Mutating a minibinder against maltodextrin glucosidase

The starting design was an 87-residue minibinder that laid its second and third helices against strands and loops of an Enterobacteriaceae maltodextrin glucosidase. All structures and outcomes here came from comparing computed models, and none was measured.

Target sequence: MLKAWHLPVAPFIKVQQDRLFITLWLSGESLPQRITLRAEEDNEELSLPMQRLRQAPQPGVVAWRGEISLASGQPRRRYSFKLLWADHQRWFTPQGFTRFPPARLEQFAIDLPDAGPQWVADQVFLSNFPRSLCPQRRA

Starting binder: QKPISLEEIKKEFEEKKEESKEEIKKVKGSSSKEKRKLYYKIRSEFSKIYSRFFRRNPEKILENDEYYNKLKKYVEESQKLRDLLLD

Predicted complex (target, then binder):
Amino acid sequence: MLKAWHLPVAPFIKVQQDRLFITLWLSGESLPQRITLRAEEDNEELSLPMQRLRQAPQPGVVAWRGEISLASGQPRRRYSFKLLWADHQRWFTPQGFTRFPPARLEQFAIDLPDAGPQWVADQVFLSNFPRSLCPQRRA
Amino acid sequence: QKPISLEEIKKEFEEKKEESKEEIKKVKGSSSKEKRKLYYKIRSEFSKIYSRFFRRNPEKILENDEYYNKLKKYVEESQKLRDLLLD
Repeated sequence: MLKAWHLPVAPFIKVQQDRLFITLWLSGESLPQRITLRAEEDNEELSLPMQRLRQAPQPGVVAWRGEISLASGQPRRRYSFKLLWADHQRWFTPQGFTRFPPARLEQFAIDLPDAGPQWVADQVFLSNFPRSLCPQRRA
Repeated sequence: QKPISLEEIKKEFEEKKEESKEEIKKVKGSSSKEKRKLYYKIRSEFSKIYSRFFRRNPEKILENDEYYNKLKKYVEESQKLRDLLLD
């Protein structure tokens, strides 16, 4: 059975400079071949490829990451995950897996994060998660 | 560090939720700038609760669906609460 984890908080969300990184964790025997991040910006819908990360959160769990540019974006971003197999597709949403694209309000949502203490709190989780969630990488 | 229990995070969440409701009432007639400032303050305060939970119990969301689903519910409720400060 396929299981998925995503919450619109750290460590699944990371802001670095003008980019928003969004991570989905999956486990199961029938993993998708590709995942696209479906994001909405104004009157357009973007379909952005996600990349499977080399580092795993745990044995038997894989992580996929996408990114959204914040340079021209509105303050709130809505998104969902489209999972693709050879002969079918599914969406992952706050309501779980669905066969059809979610309505706008049925998607995940995040506002632009502030630059404050959230970065420090995210660093505390690094012992169990990829270092790409660390806000301070330039030393 | 000790794992934080579902009862402890529930207590912290409910206390912050009630505090946030009172703050939202106080700014109901205020400018959009003041409401947005409170929005991000509340978001930050809830994020600290969730981050402490992940720091203390990172393995539980992957191994225990009840833990993940409870945390998911709290995140969704906090977002709905903050939405009262937006359109």

On helix 2, binder Tyr39 and Tyr40 hydrogen-bonded to target Asp111 and the Leu112 backbone, respectively, while Phe54 and Leu62 covered nonpolar patches. Helix 3 ran along target residues 3 to 9 and formed salt bridges from Asp65 to target Lys3 and from Asp83 to target Arg76. Each candidate was made from the running best and compared with it, and all mutations were in the binder.

Pro58Gly + Tyr68Glu + Lys72Tyr gave a much lower predicted affinity. Originally, Pro58 had touched target Asn128, Tyr68 had rested on target Trp5 and Leu7, and Lys72 had met target Leu7 and Pro94. The candidate could not be placed reliably, leaving its new contacts unknown and no single mutation to blame.

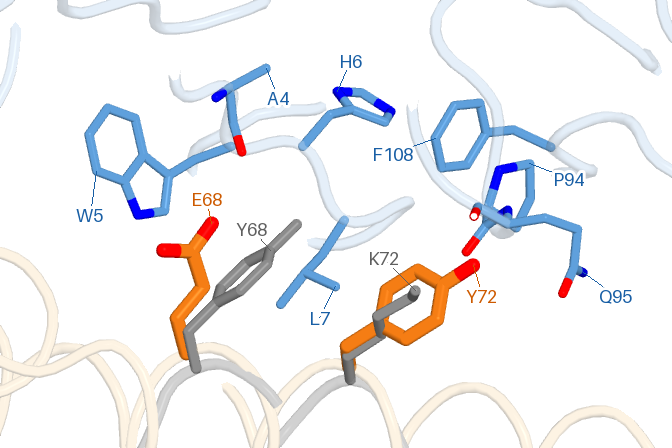
Tyr68Glu and Lys72Tyr overlaid on the earlier pose near target Trp5, Leu7 and Pro94, with old side chains gray, new ones orange and target residues blue. Only one of the repeated predictions is pictured each time, with dashes for its possible hydrogen bonds; the discussion ignores those that don't recur across predictions.

Tyr39Met + Ser51Thr + Leu86Gly left predicted affinity about the same. Methionine kept the packing against target Asp111 without the hydrogen bond, Thr51 grazed target Leu126, and Gly86 gave up faint contacts. The tyrosine's hydrogen bond appeared dispensable in this combination.

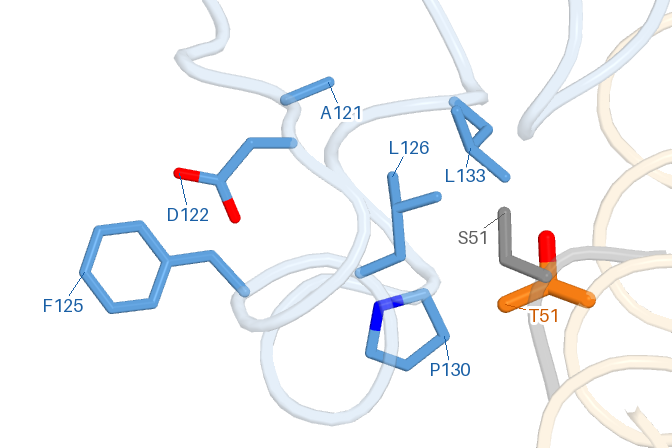
Ser51Thr with target Phe125, Leu126 and Pro130.

The calculation was indifferent to Arg36Ile. This helix 2 arginine had no lasting contact, whereas isoleucine reached target Val120. The pose shifted and binder Ile61 left target Phe12, perhaps cancelling any gain.

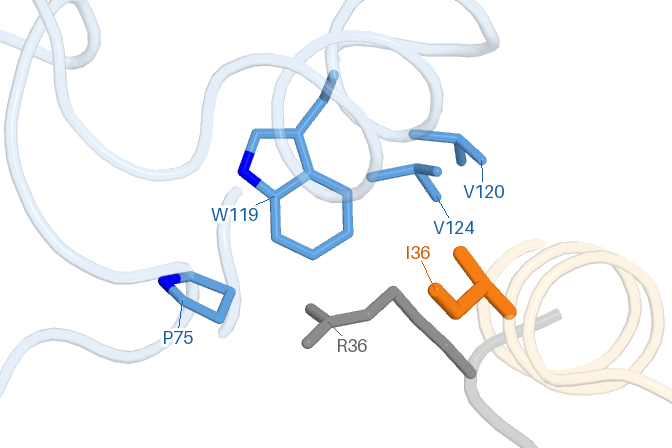
Arg36Ile with target Trp119, Val120 and Val124.

With Lys48Gln + Arg55Asn + Leu62Glu, the modelled interface deteriorated sharply. Positions 48 and 55 made little or no contact before or after. Leu62 had nestled against target Trp5, Trp25 and Gln58, but glutamate met only Trp5 and Val61. Putting a charge on this aromatic patch was the likeliest cause, although it was not tested alone.

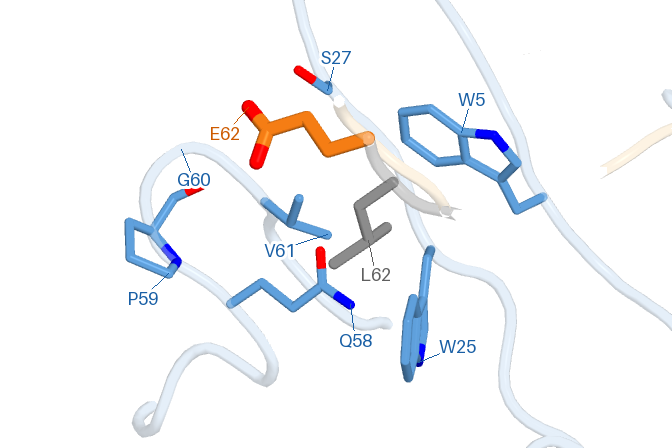
Leu62Glu with target Trp5, Trp25, Gln58 and Val61.

Glu59Lys was expected to enhance affinity and became the running best. Both side chains merely brushed target Gln58, so local contacts did not explain the gain. In the shifted pose, binder Phe54 reached target Trp25, while Ile61 left target Phe12 and Asp83 lost its salt bridge.

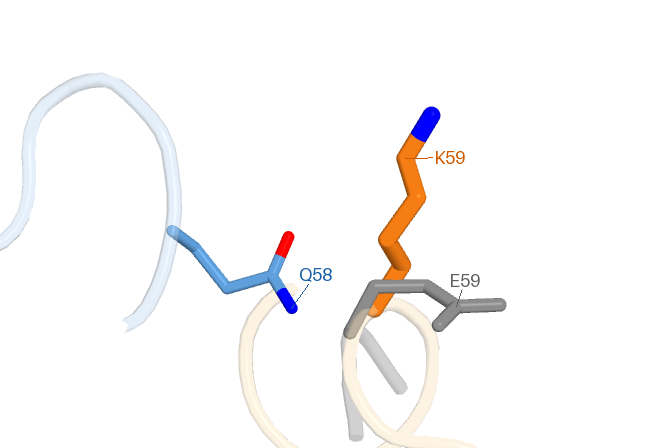
Glu59Lys near target Gln58, with the old binder overlaid on the new pose.

Tyr40Phe made no appreciable difference to predicted affinity. Removing the hydroxyl ended the hydrogen bond to the target Leu112 backbone, but the ring still lay on Asp111, Leu112 and Pro113, suggesting that packing mattered more. Elsewhere, binder Asp83 replaced Arg82 in a salt bridge to the target, pairing with Arg76 as Arg82 left Asp111.

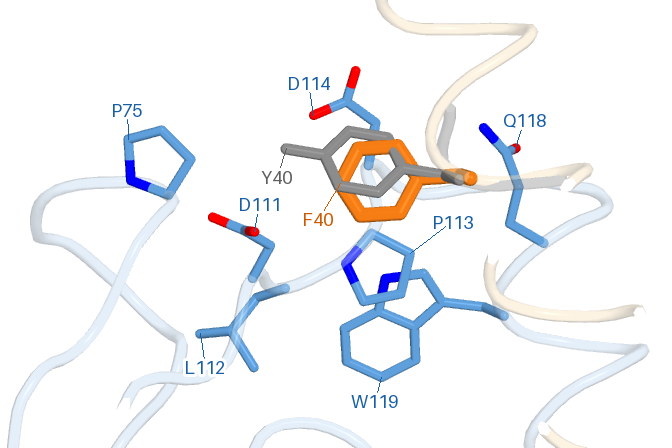
Tyr40Phe with target Asp111, Leu112 and Pro113.

Tyr50Lys + Pro58Tyr + Ile61Leu was strongly disfavored by the calculation. Lysine still met target Val9, but offered a flexible, charged chain where a ring had suited the nonpolar surface. Positions 58 and 61 remained marginal contacts, and binder Tyr40 lost its hold on target Leu112. The mutations' separate effects were unresolved.

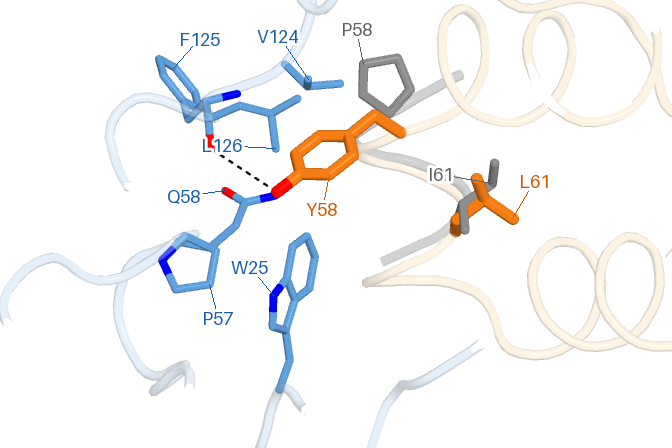
Pro58Tyr and Ile61Leu near target Trp25, Pro57 and Gln58, with the old binder overlaid on the new pose.

Predicted affinity was far lower with Gln79Lys. Glutamine and lysine at this helix 3 position both hydrogen-bonded to the target Ala109 backbone. The added charge or the shift in pose may have been costly, but the contacts gave no clear explanation.

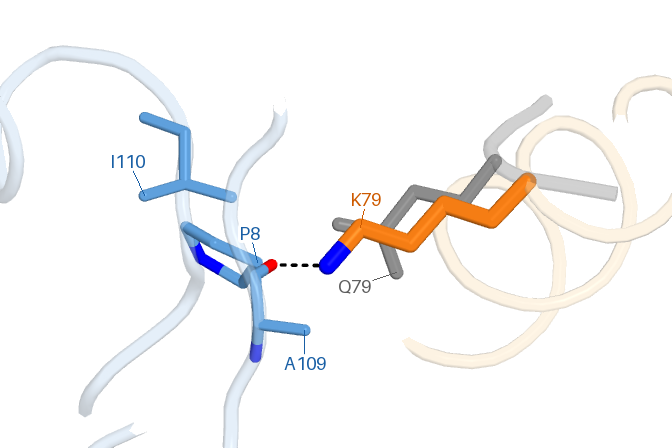
Gln79Lys with target Pro8, Ala109 and Ile110.

Tyr68Ile was expected to reduce affinity greatly. The tyrosine had covered target Trp5 and Leu7 and hydrogen-bonded to the His6 backbone; with isoleucine, no dependable pose emerged. Since the earlier glutamate-containing candidate had also lacked one, this site probably needed the long aromatic side chain, with hydrophobicity alone insufficient.

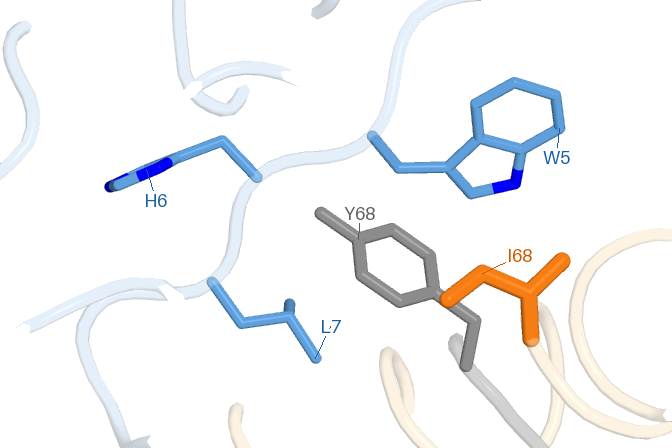
Tyr68Ile with target Trp5, His6 and Leu7.

The modelled interface improved with Pro58Leu, which was carried forward. Proline had only skimmed target Gln58, whereas leucine extended onto the Trp25 ring, plausibly shielding more nonpolar surface. Binder Arg82 also settled against target Arg76 as the pose moved.

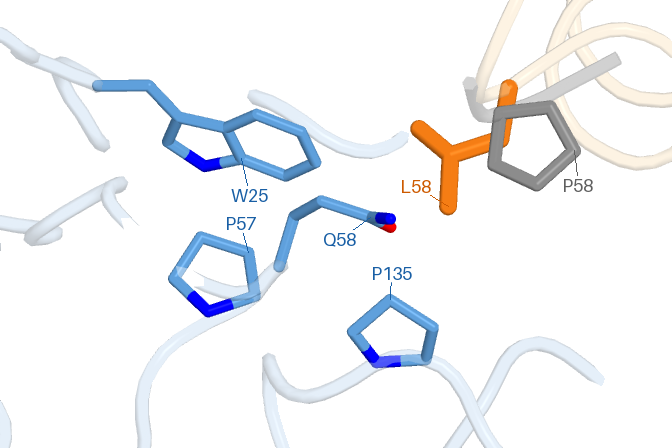
Pro58Leu with target Trp25, Pro57 and Gln58.

Tyr40Phe + Ser47Asp + Ser51Leu gave a higher predicted affinity, and all three joined the running best. Phe40 again kept its packing without the hydrogen bond, Asp47 came lightly against target Val9, and Leu51 turned a faint touch on target Ala10 into nonpolar packing. Binder Arg36 gained a hydrogen bond to the target Leu112 backbone, while Gln79 lost its bond to Ala109. Tyr40Phe had been neutral alone, so Leu51 was a plausible contributor, though its effect was never isolated.

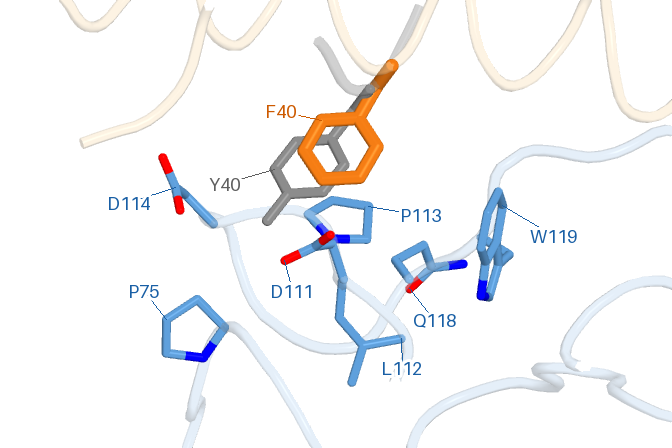
Tyr40Phe with target Asp111, Leu112 and Pro113.

The calculation heavily disfavored Arg82Ala. This helix 3 arginine had formed a salt bridge with target Asp111 and lain against target Arg76 despite their like charges. Alanine reached neither. A restored bridge from binder Asp83 to Arg76 apparently could not compensate, particularly with Asp83 close to the negative Asp111.

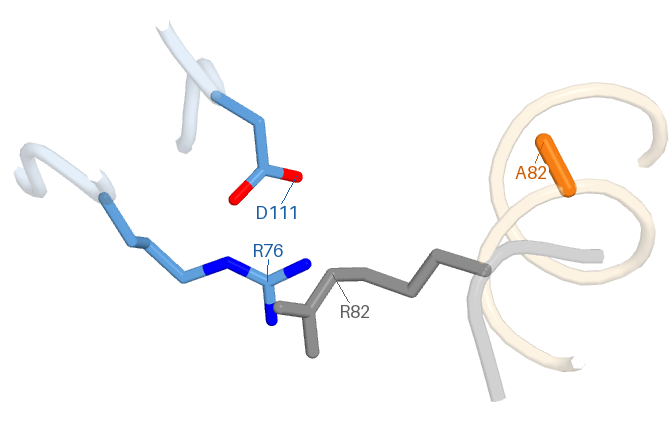
Arg82Ala with target Arg76 and Asp111.

Arg82Tyr also lowered predicted affinity. Tyrosine held no steady contact with target Arg76 or Asp111, and the shifted pose weakened the hold of binder Arg36 and Phe40 around target Leu112. Bulk seemed a poor substitute for arginine's reach and positive charge.

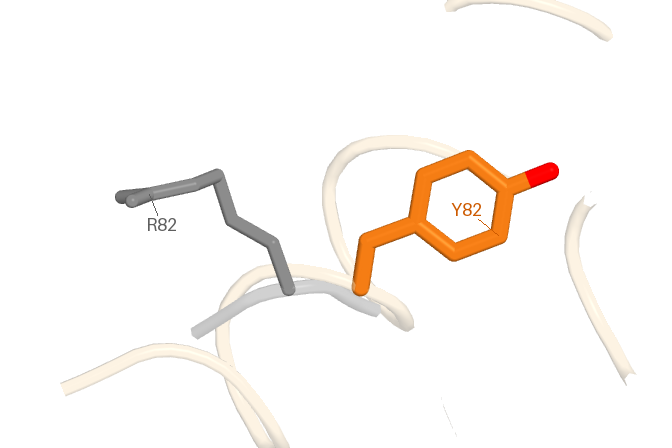
Arg82Tyr with the old binder overlaid on the new pose and no target residue close enough to draw.

Leu58Met + Glu76Phe + Arg82His was expected to reduce affinity. Met58 kept leucine's partners and added target Leu133, while binder Phe76 spread over target Leu7, Pro8, Pro94 and Phe108, where glutamate had only grazed Pro94. Histidine, however, lost arginine's contacts. Given the single mutations at position 82, that loss probably outweighed the extra packing.

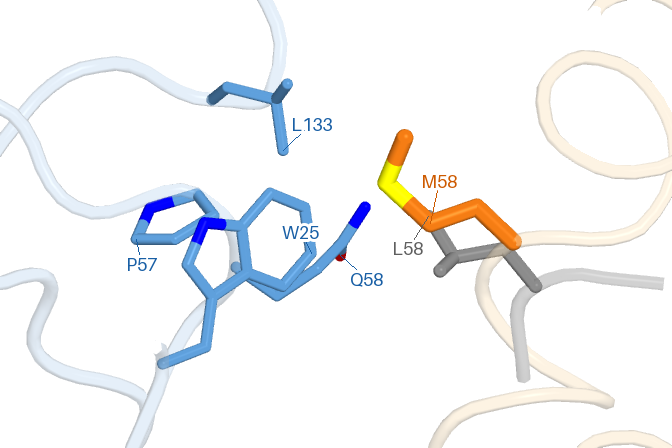
Leu58Met with target Trp25, Gln58 and Leu133.

Glu63Asp left the modelled interface essentially unchanged. Glutamate had made no steady contact and aspartate scarcely reached target Lys3, consistent with a peripheral position tolerating a shorter acid.

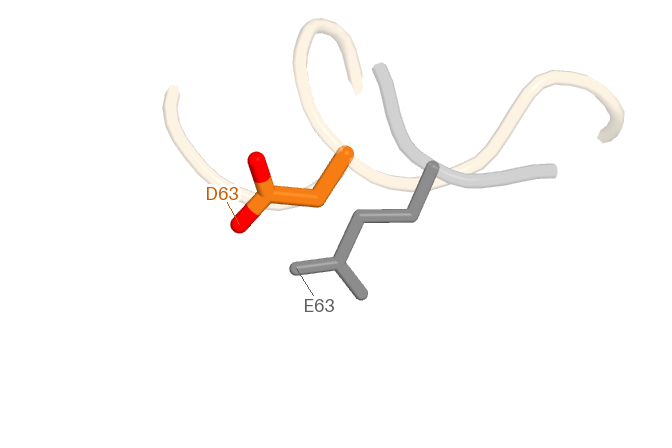
Glu63Asp, with no target residue close enough to draw.

For Asp47Ala + Phe54Val + Arg82Tyr, predicted affinity was much lower. Ala47 gave up a light touch on target Val9, and Tyr82 again failed to engage. The smaller Val54 kept target Pro11 and found Phe129, but lost Phe12 and Trp25. The drop exceeded that for Arg82Tyr alone, suggesting an added cost, most plausibly from losing the ring at position 54.

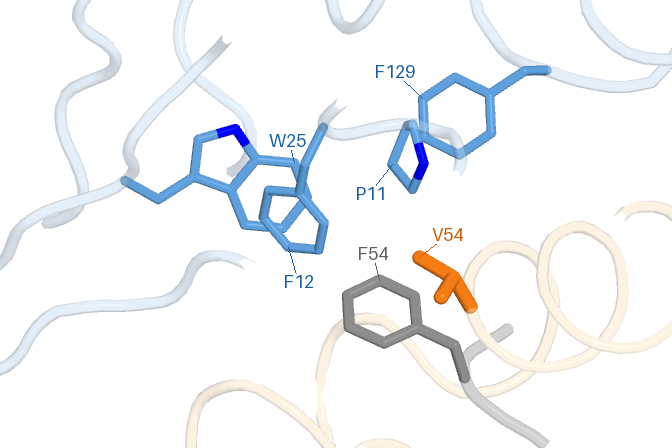
Phe54Val with target Pro11, Phe12, Trp25 and Phe129.

The overall best design carried Tyr40Phe + Ser47Asp + Ser51Leu + Pro58Leu + Glu59Lys. Its predicted affinity was far higher than that of the starting design, and its interface was modelled with confidence.

Final binder: QKPISLEEIKKEFEEKKEESKEEIKKVKGSSSKEKRKLYFKIRSEFDKIYLRFFRRNLKKILENDEYYNKLKKYVEESQKLRDLLLD

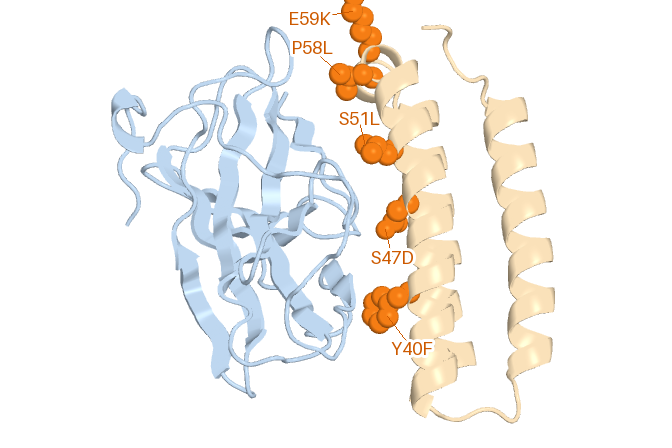
The final complex, with the target pale blue, the binder pale orange and side chains differing from the start as orange spheres.

Overall, the predictions favored nonpolar cover for the target's exposed rings and neighboring loop. Binder Tyr68 lay on target Trp5 and Leu7, Phe54 on Pro11, Phe12 and Trp25, and Leu58 and Leu62 on Trp25, with Leu51 on Ala10. Around target Asp111 and Leu112, they favored arginine at binder position 82 for its salt bridge and accepted either aromatic ring tried at position 40. Lysine was preferred to glutamate at 59, for unclear reasons.

The clearest things to avoid, according to the calculations, were replacing Tyr68 or Arg82 and putting lysine at 79. On the weaker evidence of combined mutations, they also argued against shrinking Phe54 or placing charges at positions 50 and 62, where the target offered nonpolar surface.